Client: How can a nanobody grip a surface where greasy strand residues lie among charged side chains and backbone groups that need polar partners? The target is a single-stranded DNA-binding protein from Clostridium.

Target sequence: MNKVNLIGRVTKNIELSTYGEEGKYAKFFIAINEYNKNKKEKLTDFIQIVAWGNNAVFLSKYVNKGDLIGIEGKLKTKTYNRDGMKKYSTEIHINHCDLIKKVEKKIG

Starting nanobody: QVQLQESGGGVVGPGGSLRLACAFSGRTSSISIMAWFRQTPGEERDFVAAIFWRSGATSYGDFVEGRFTITRDNAKNTVNLQMNFLKPEDTADYYCAAAVRLSSDRLEEYWGQGTQVTVSS

Computed backbone of the complex, before any changes:
């Protein structure tokens, strides 16, 4: 089983990218905060997300920096060559995403 | 349409516990995520906890520090927030929210009216 559920804040506005004639995708990061009781400090993980097709269009249209989103997807390992060495990166490929809460503007 | 109503708020001393309930009704088959937020006057709502409706996976805000537990009760059609070891800084209005996906490009968020939690000595 390869299933991932994440809730995090979008770190910057999401740009819609294209490939081929009609392919659409978006790559971005979400910030996931947690509190470390032992250090009494907030810890943040930045997780790379990849969205395709309608999910990419939805995210680029409706989700801005700071918005809280929920993601259902799977882990994917990307392998690439850098300086003649095989490298690995891990990213989340979205199956489904939802806007949980937009950033509220302060009044006054 | 999804309708949400919170209950279970009240006044408790430091270190005490409260159990909030969010009753949900209406077009609930489209619910994707149920969540709790809290708000003090003049501030934006802070994320407290969420549950993914299909998988049951849960997530918590950083200030929760393992003290709160979100669960769902299918028999009562509620989503509950068990709050333990309450601190004065947990004093806020607590809101239930639902993220609802109606189509590939139509998403709605629904909110309850809120329930006040006050932690005082």
């Amino acid at each position: 089983m390869n299933k991932v559920n994440l809730i995090g804040r979008v770190t910057k506005n999401i740009e819609l990218s294209t490939y081929g004639e009609e392919g659409k995708y978006a790559k971005f990061f979400i910030a996931i905060n947690e509190y470390n009781k032992n250090k009494k400090e907030k810890l943040t993980d930045f997780i790379q997300i990849v969205a395709w097709g309608n999910n990419a269009v939805f995210l680029s249209k409706y989700v801005n920096k700071g918005d809280l989103i929920g993601i259902e997807g799977k882990l994917k390992t990307k392998t690439y060559n850098r300086d003649g060495m095989k490298k690995y990166s891990t990213e989340i490929h979205i199956n489904h995403c939802d806007l949980i809460k937009k950033v509220e503007k302060k009044i006054g | 349409q999804v309708q949400l109503q919170e209950s279970g708020g009240g006044v408790v001393g430091p270190g005490g516990s409260l159990r909030l309930a969010c009753a949900f009704s209406g077009r609930t088959s489209s619910i994707s995520i149920m969540a709790w937020f809290r708000q003090t006057p003049g501030e934006e709502r802070d994320f407290v906890a969420a549950i993914f409706w299909r998988s049951g996976a849960t997530s918590y805000g950083d200030f929760v520090e393992g003290r709160f537990t979100i669960t769902r009760d299918n028999a009562k059609n509620t989503v509950n927030l068990q709050m333990n070891f309450l601190k004065p800084e947990d004093t806020a209005d607590y809101y239930c929210a639902a993220a609802v996906r109606l189509s590939s490009d139509r998403l709605e968020e629904y909110w309850g009216q809120g329930t006040q939690v006050t932690v005082s000595s």

Consultant: It has to cover the nonpolar patches while satisfying the polar groups. Every structure and binding effect here is computed, not measured. Numbering runs sequentially along each chain, without an antibody scheme.

Client: The binder's Ala50, in CDR2, grazes the target's Ile7. Is Ala50Ser predicted to bind weaker than the starting design, or stronger?

Consultant: Weaker, most likely. The variant has no reliable predicted placement. A hydroxyl may be unwelcome beside that greasy side chain.

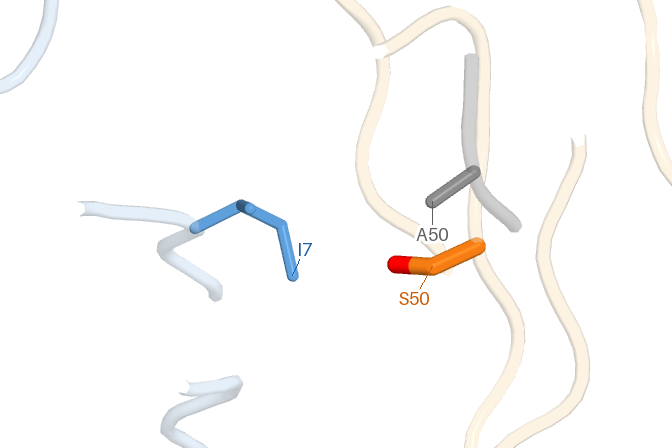
Ala50Ser beside the target's Ile7, with the old side chain gray, the new one orange and target residues blue. Here and below, any dashes link polar atoms that lie close in one sampled model; a bond that most other predictions lack is treated as absent in the text.

Client: In CDR2, Ser55 brushes the target's Asn5. In CDR3, Arg101 lies against target His96 and hydrogen-bonds to the Cys97 backbone, while Asp105's backbone bonds to target Tyr62. Is combining Ser55Thr, Arg101Tyr and Asp105Ser beneficial, detrimental or neutral?

Consultant: Detrimental, by prediction. The binding arrangement becomes uncertain, and no single swap can be blamed. The starting design remains the running best.

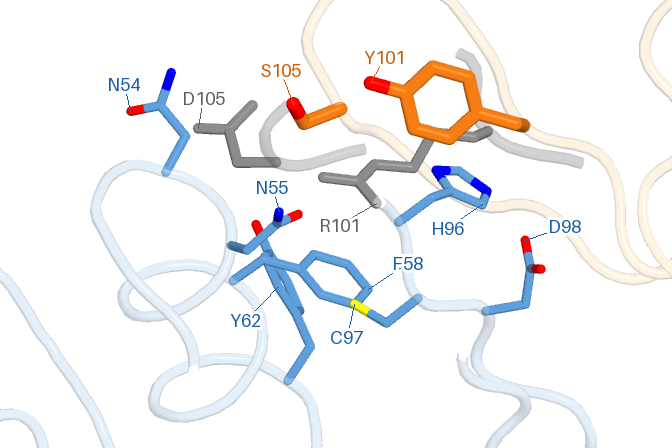
Arg101Tyr and Asp105Ser, with target residues including Tyr62, His96 and Cys97.

Client: CDR3's Glu109 skims the target from Leu99 to Lys102. Is the effect of Glu109Gln on predicted affinity positive, negative or null?

Consultant: Positive and large, as modelled, so it is carried forward. Gln109 hydrogen-bonds to the target's Ile100 backbone, probably because an amide can donate to a carbonyl where a carboxylate cannot. The binder's Arg101 also gains a bond to target Asn55, and Arg106 a backbone bond to target Tyr62.

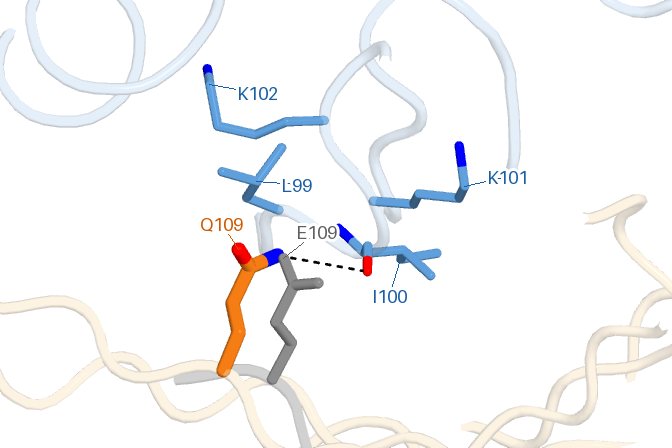
Glu109Gln with the target's Leu99, Ile100, Lys101 and Lys102.

Client: Given that bond from CDR3 to Tyr62, is Arg106Lys expected to bind weaker than the running best, or stronger?

Consultant: Probably neither; the predictions are roughly equal. Lysine keeps the charge but only grazes Tyr62, suggesting the bond matters little. Arg106 stays.

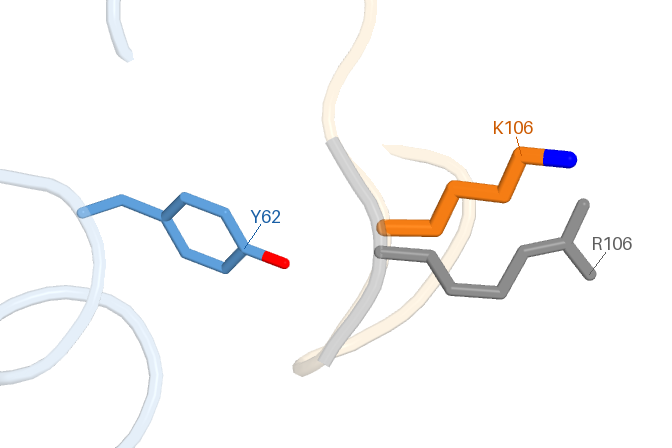
Arg106Lys near the target's Tyr62.

Client: Ala99, in CDR3, lightly touches the target's Leu99 and Ile100. Which label fits Ala99Gly?

Consultant: Detrimental, with a large predicted loss. Glycine keeps no lasting contact, and the binder's Arg101 loses its bond to target Asn55. Removing the methyl may leave a gap and loosen the loop.

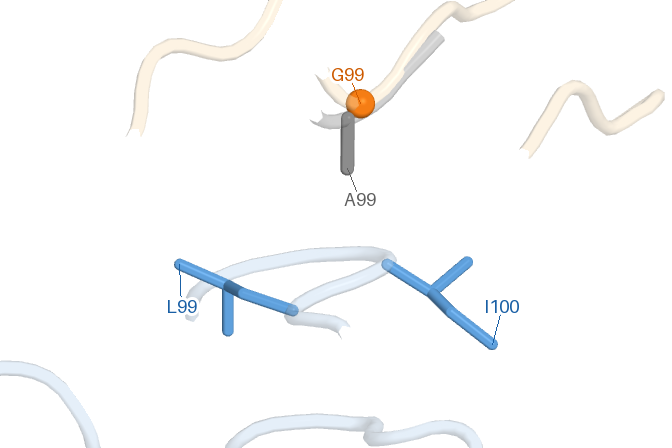
Ala99Gly beside the target's Leu99 and Ile100.

Client: The binder's Arg101 now rests against the target's Asn55 and Phe58, hydrogen-bonding to Asn55 and the backbones of Asn54 and Cys97. What does Arg101Phe do to computed affinity?

Consultant: The predicted effect is strongly negative, and the variant's placement is uncertain. A phenyl ring cannot replace arginine's hydrogen bonds, which plausibly explains the loss.

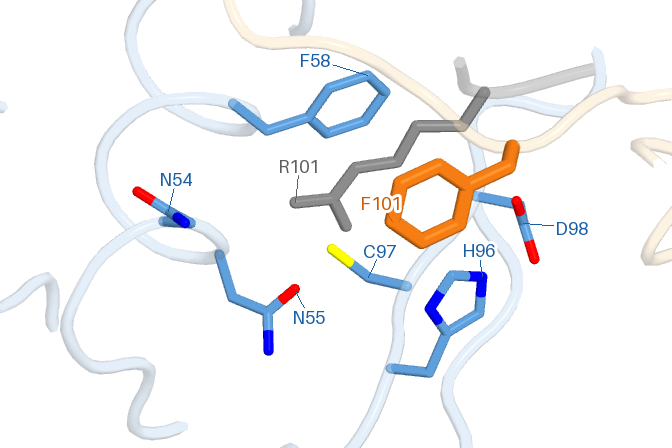
Arg101Phe, laid onto the earlier design's pose, with target residues including Asn54, Asn55, Phe58 and Cys97.

Client: Back at Ala99 and its light contact with target Leu99 and Ile100, is Ala99Pro predicted to bind weaker or stronger?

Consultant: Stronger, most likely, and it joins the running best. Proline sits against the target's Ile100, although the binder's Arg101 loses its contacts with Asn55, Phe58 and the Cys97 backbone. The compact ring may add nonpolar surface while steadying CDR3.

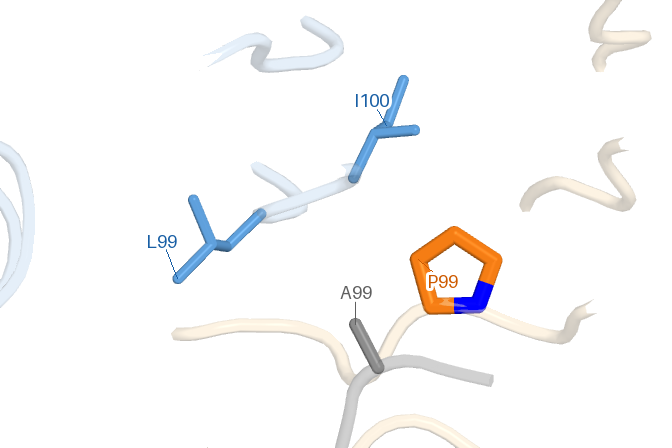
Ala99Pro with the target's Leu99 and Ile100.

Client: Ser30, in CDR1, has no persistent contact with the target. How would you label Ser30Gly?

Consultant: Neutral, by prediction. Glycine makes no lasting contact either, so there seems little to gain or lose. Serine stays.

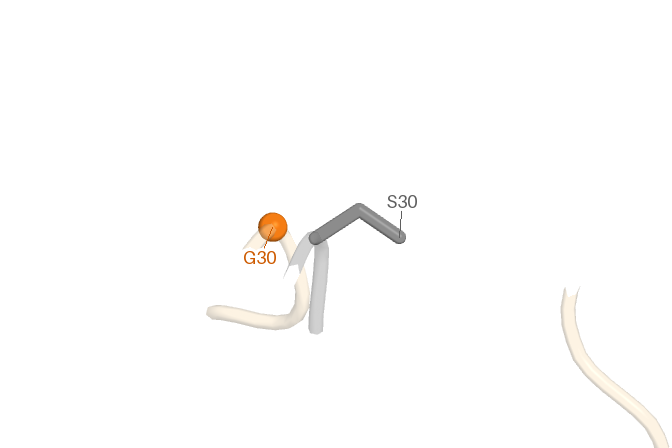
Ser30Gly, with no target residue close enough to draw.

Client: CDR3's Ser104 also lacks a regular partner. Is the effect of Ser104Gly positive, negative or null?

Consultant: Null, as computed. Gly104 likewise stays off the target. The framework's Trp111 picks up contact with target Lys101, apparently to little effect, and the running best is unchanged.

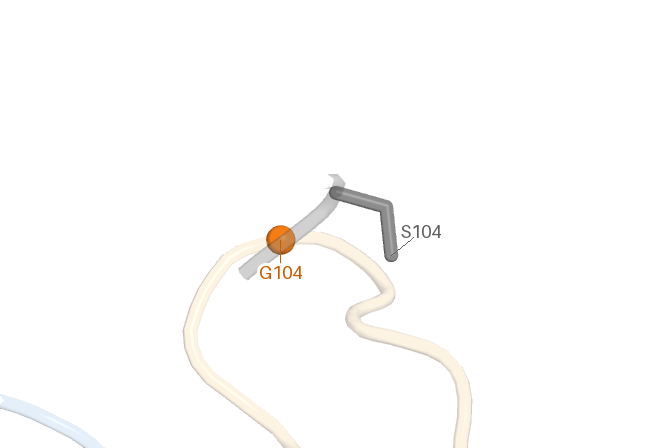
Ser104Gly, with the old binder laid onto the new pose and no target residue close enough to draw.

Client: In the running best, Arg101 lies along the target's His96 and Asp98, forming a salt bridge with the latter. Is Arg101Met expected to bind weaker or stronger?

Consultant: Weaker, most likely. Methionine finds no lasting partner, and the binder's Phe52 loses touch with target Leu6 and Gly70. Like phenylalanine, methionine lacks the charge and hydrogen-bond donors this spot seems to prefer.

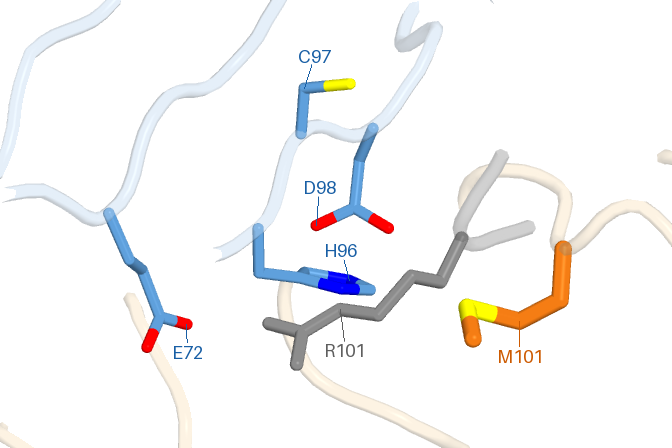
Arg101Met with the target's Glu72, His96, Cys97 and Asp98.

Client: CDR2's Ser55 now hydrogen-bonds to the target's Asn5. Is Ser55Gln beneficial, detrimental or neutral?

Consultant: Neutral in the predictions. Glutamine leans against Asn5 without the bond, perhaps an even trade. Serine stays.

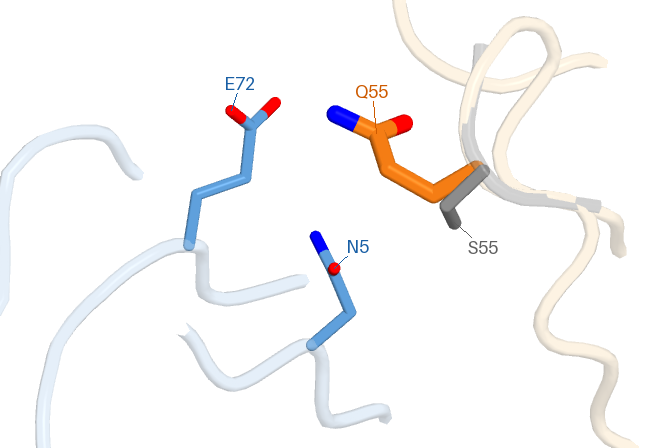
Ser55Gln near the target's Asn5 and Glu72.

Client: CDR3's Asp105 now just brushes the target's Phe58 and Tyr62. What is the effect of Asp105Glu?

Consultant: The expected effect is null. The longer acid keeps no regular contact, but there was probably little to lose. Aspartate stays.

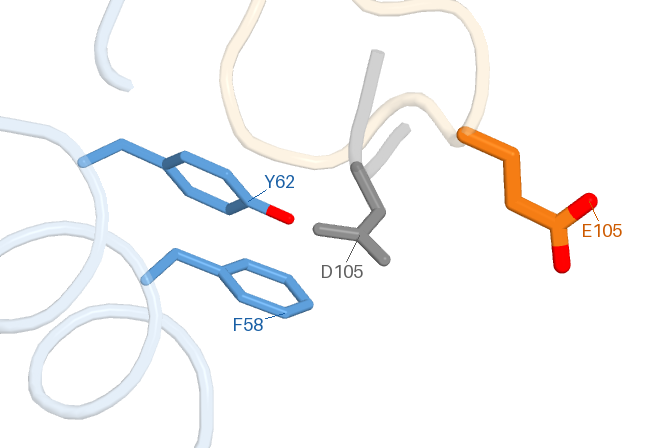
Asp105Glu near the target's Phe58 and Tyr62.

Client: CDR2's Ser59 rests against the target's Ile7, while Ser30 and Ser104 have no lasting partners. With Ser30Gly, Ser59Gly and Ser104Gly together, is the modelled binding weaker or stronger?

Consultant: Stronger, most likely, and all three are carried forward. Gly30 and Gly104 stay off the target and Gly59 only grazes Ile7, but the binder's Ile33 and Phe47 gain contact with Ile7. Trimming position 59 may make room for them. Still, that swap is untested alone, so the credit belongs to the combination.

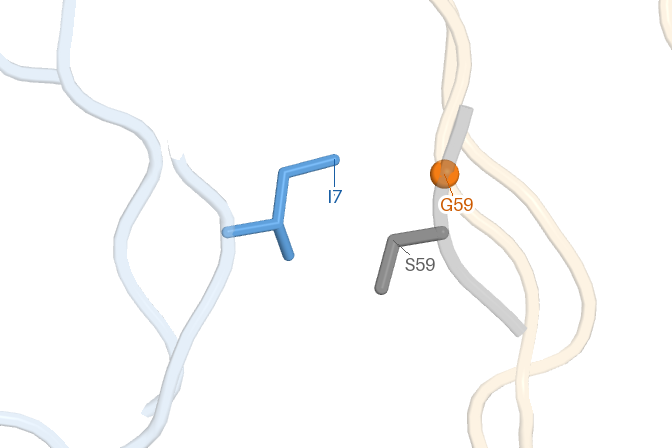
Ser59Gly beside the target's Ile7.

Client: CDR3's Pro99 now sits against the target's Asp98. Which label fits Pro99Arg?

Consultant: Detrimental, with a large predicted drop. Arginine hydrogen-bonds to the backbones of target Leu99 and Ile100, but the binder shifts. Its Phe47 gains target Ile100 and its Arg54 gains His96, while Ser32 loses His96, Ile33 loses Ile7 and Phe52 loses Asn5. The long side chain probably overfills a spot that suits something compact.

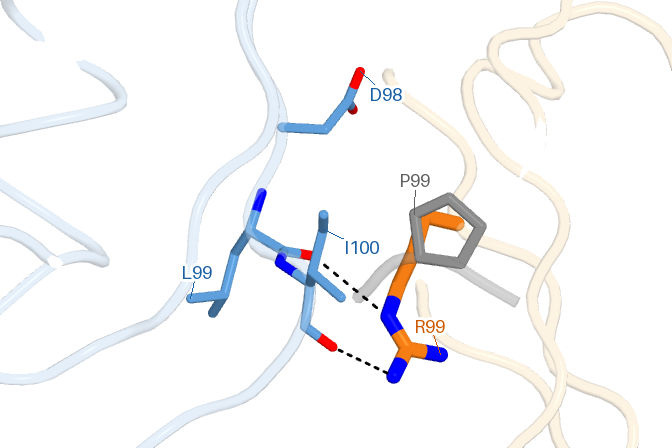
Pro99Arg with the target's Asp98, Leu99 and Ile100.

Client: CDR1's Ser32 hydrogen-bonds to the target's His96 and Asp98. In CDR3, Leu102 lies against target Tyr62, and Gln109 bonds to the Ile100 backbone. Together, are Ser32Tyr, Leu102Ile and Gln109Phe positive, negative or null?

Consultant: Negative, as modelled. Tyr32 lies against the target's Glu72 and His96, Phe109 meets Ile100, and Ile102 has no lasting partner. The binder moves, with new contacts elsewhere, but its Ile33 and Phe47 leave Ile7. Trading hydrogen bonds for bulk may be costly, though the trial cannot separate the swaps.

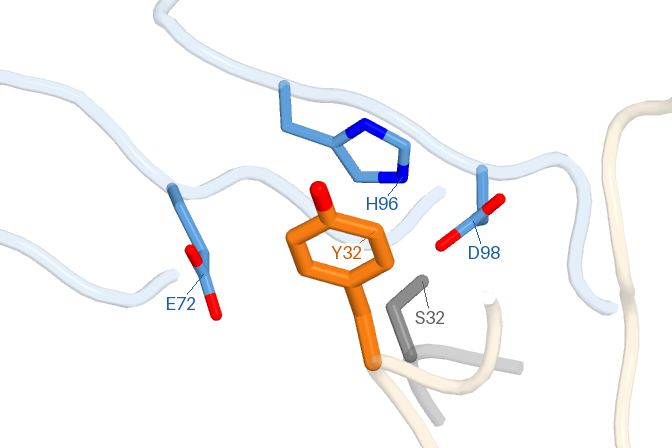
Ser32Tyr with the target's Glu72, His96 and Asp98.

Client: CDR2's Phe52 covers the target's strands at Asn5 to Ile7 and Gly70 to Glu72. Is Phe52Tyr predicted to bind weaker or stronger?

Consultant: Weaker, most likely. Tyrosine adds a hydrogen bond to the target's Ile71 backbone but loses Leu6. The binder's Ser55 also loses its bond to Asn5, and Pro99 its contact with Asp98. Accommodating the hydroxyl may disturb a close fit.

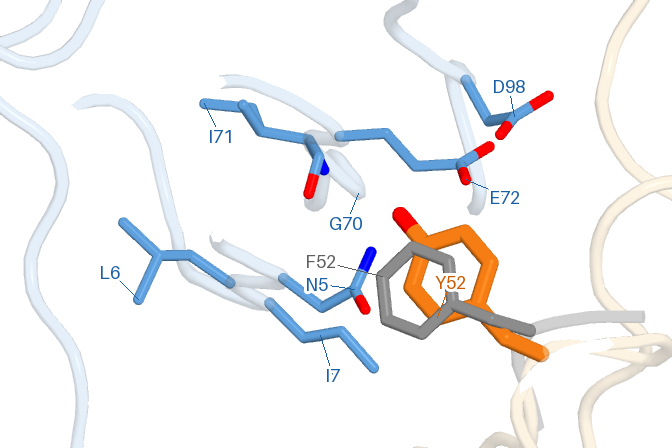
Phe52Tyr with target residues including Asn5, Leu6, Ile7 and Ile71.

Client: Which design comes out best overall?

Consultant: The one carrying Ser30Gly, Ser59Gly, Ala99Pro, Ser104Gly and Glu109Gln. It is predicted to bind far better than the start, with a confidently modelled interface.

Final sequence: QVQLQESGGGVVGPGGSLRLACAFSGRTSGISIMAWFRQTPGEERDFVAAIFWRSGATGYGDFVEGRFTITRDNAKNTVNLQMNFLKPEDTADYYCAAPVRLSGDRLEQYWGQGTQVTVSS

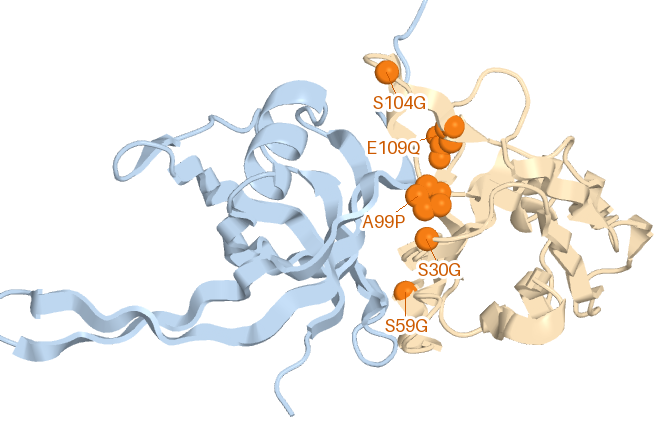
The whole final complex, with the target pale blue, the binder pale orange and side chains that differ from the start as orange spheres.

Client: So what does this target want from a binder?

Consultant: The predictions favor nonpolar cover over its Ile7, Leu68 and Ile100, supplied by the binder's Ile33, Phe37 and Phe47, with Phe52 spanning the strands around Gly70. Binder Leu102 and Leu107 cover the target's Tyr62.

For polar partners, they favor an amide at binder position 109 for the target's Ile100 backbone. The best model also pairs binder Ser32 with His96 and Asp98, Val100's backbone with that of Leu99, and Asp62 with Lys42. Position 99 does best with compact proline, and 101 prefers arginine to the nonpolar replacements tried, although it is not among the final model's main contacts.

The predictions argue against glycine or arginine at 99 and against adding hydroxyls at 50 or 52. An extra hydrogen bond seems worthwhile only when the surrounding fit survives.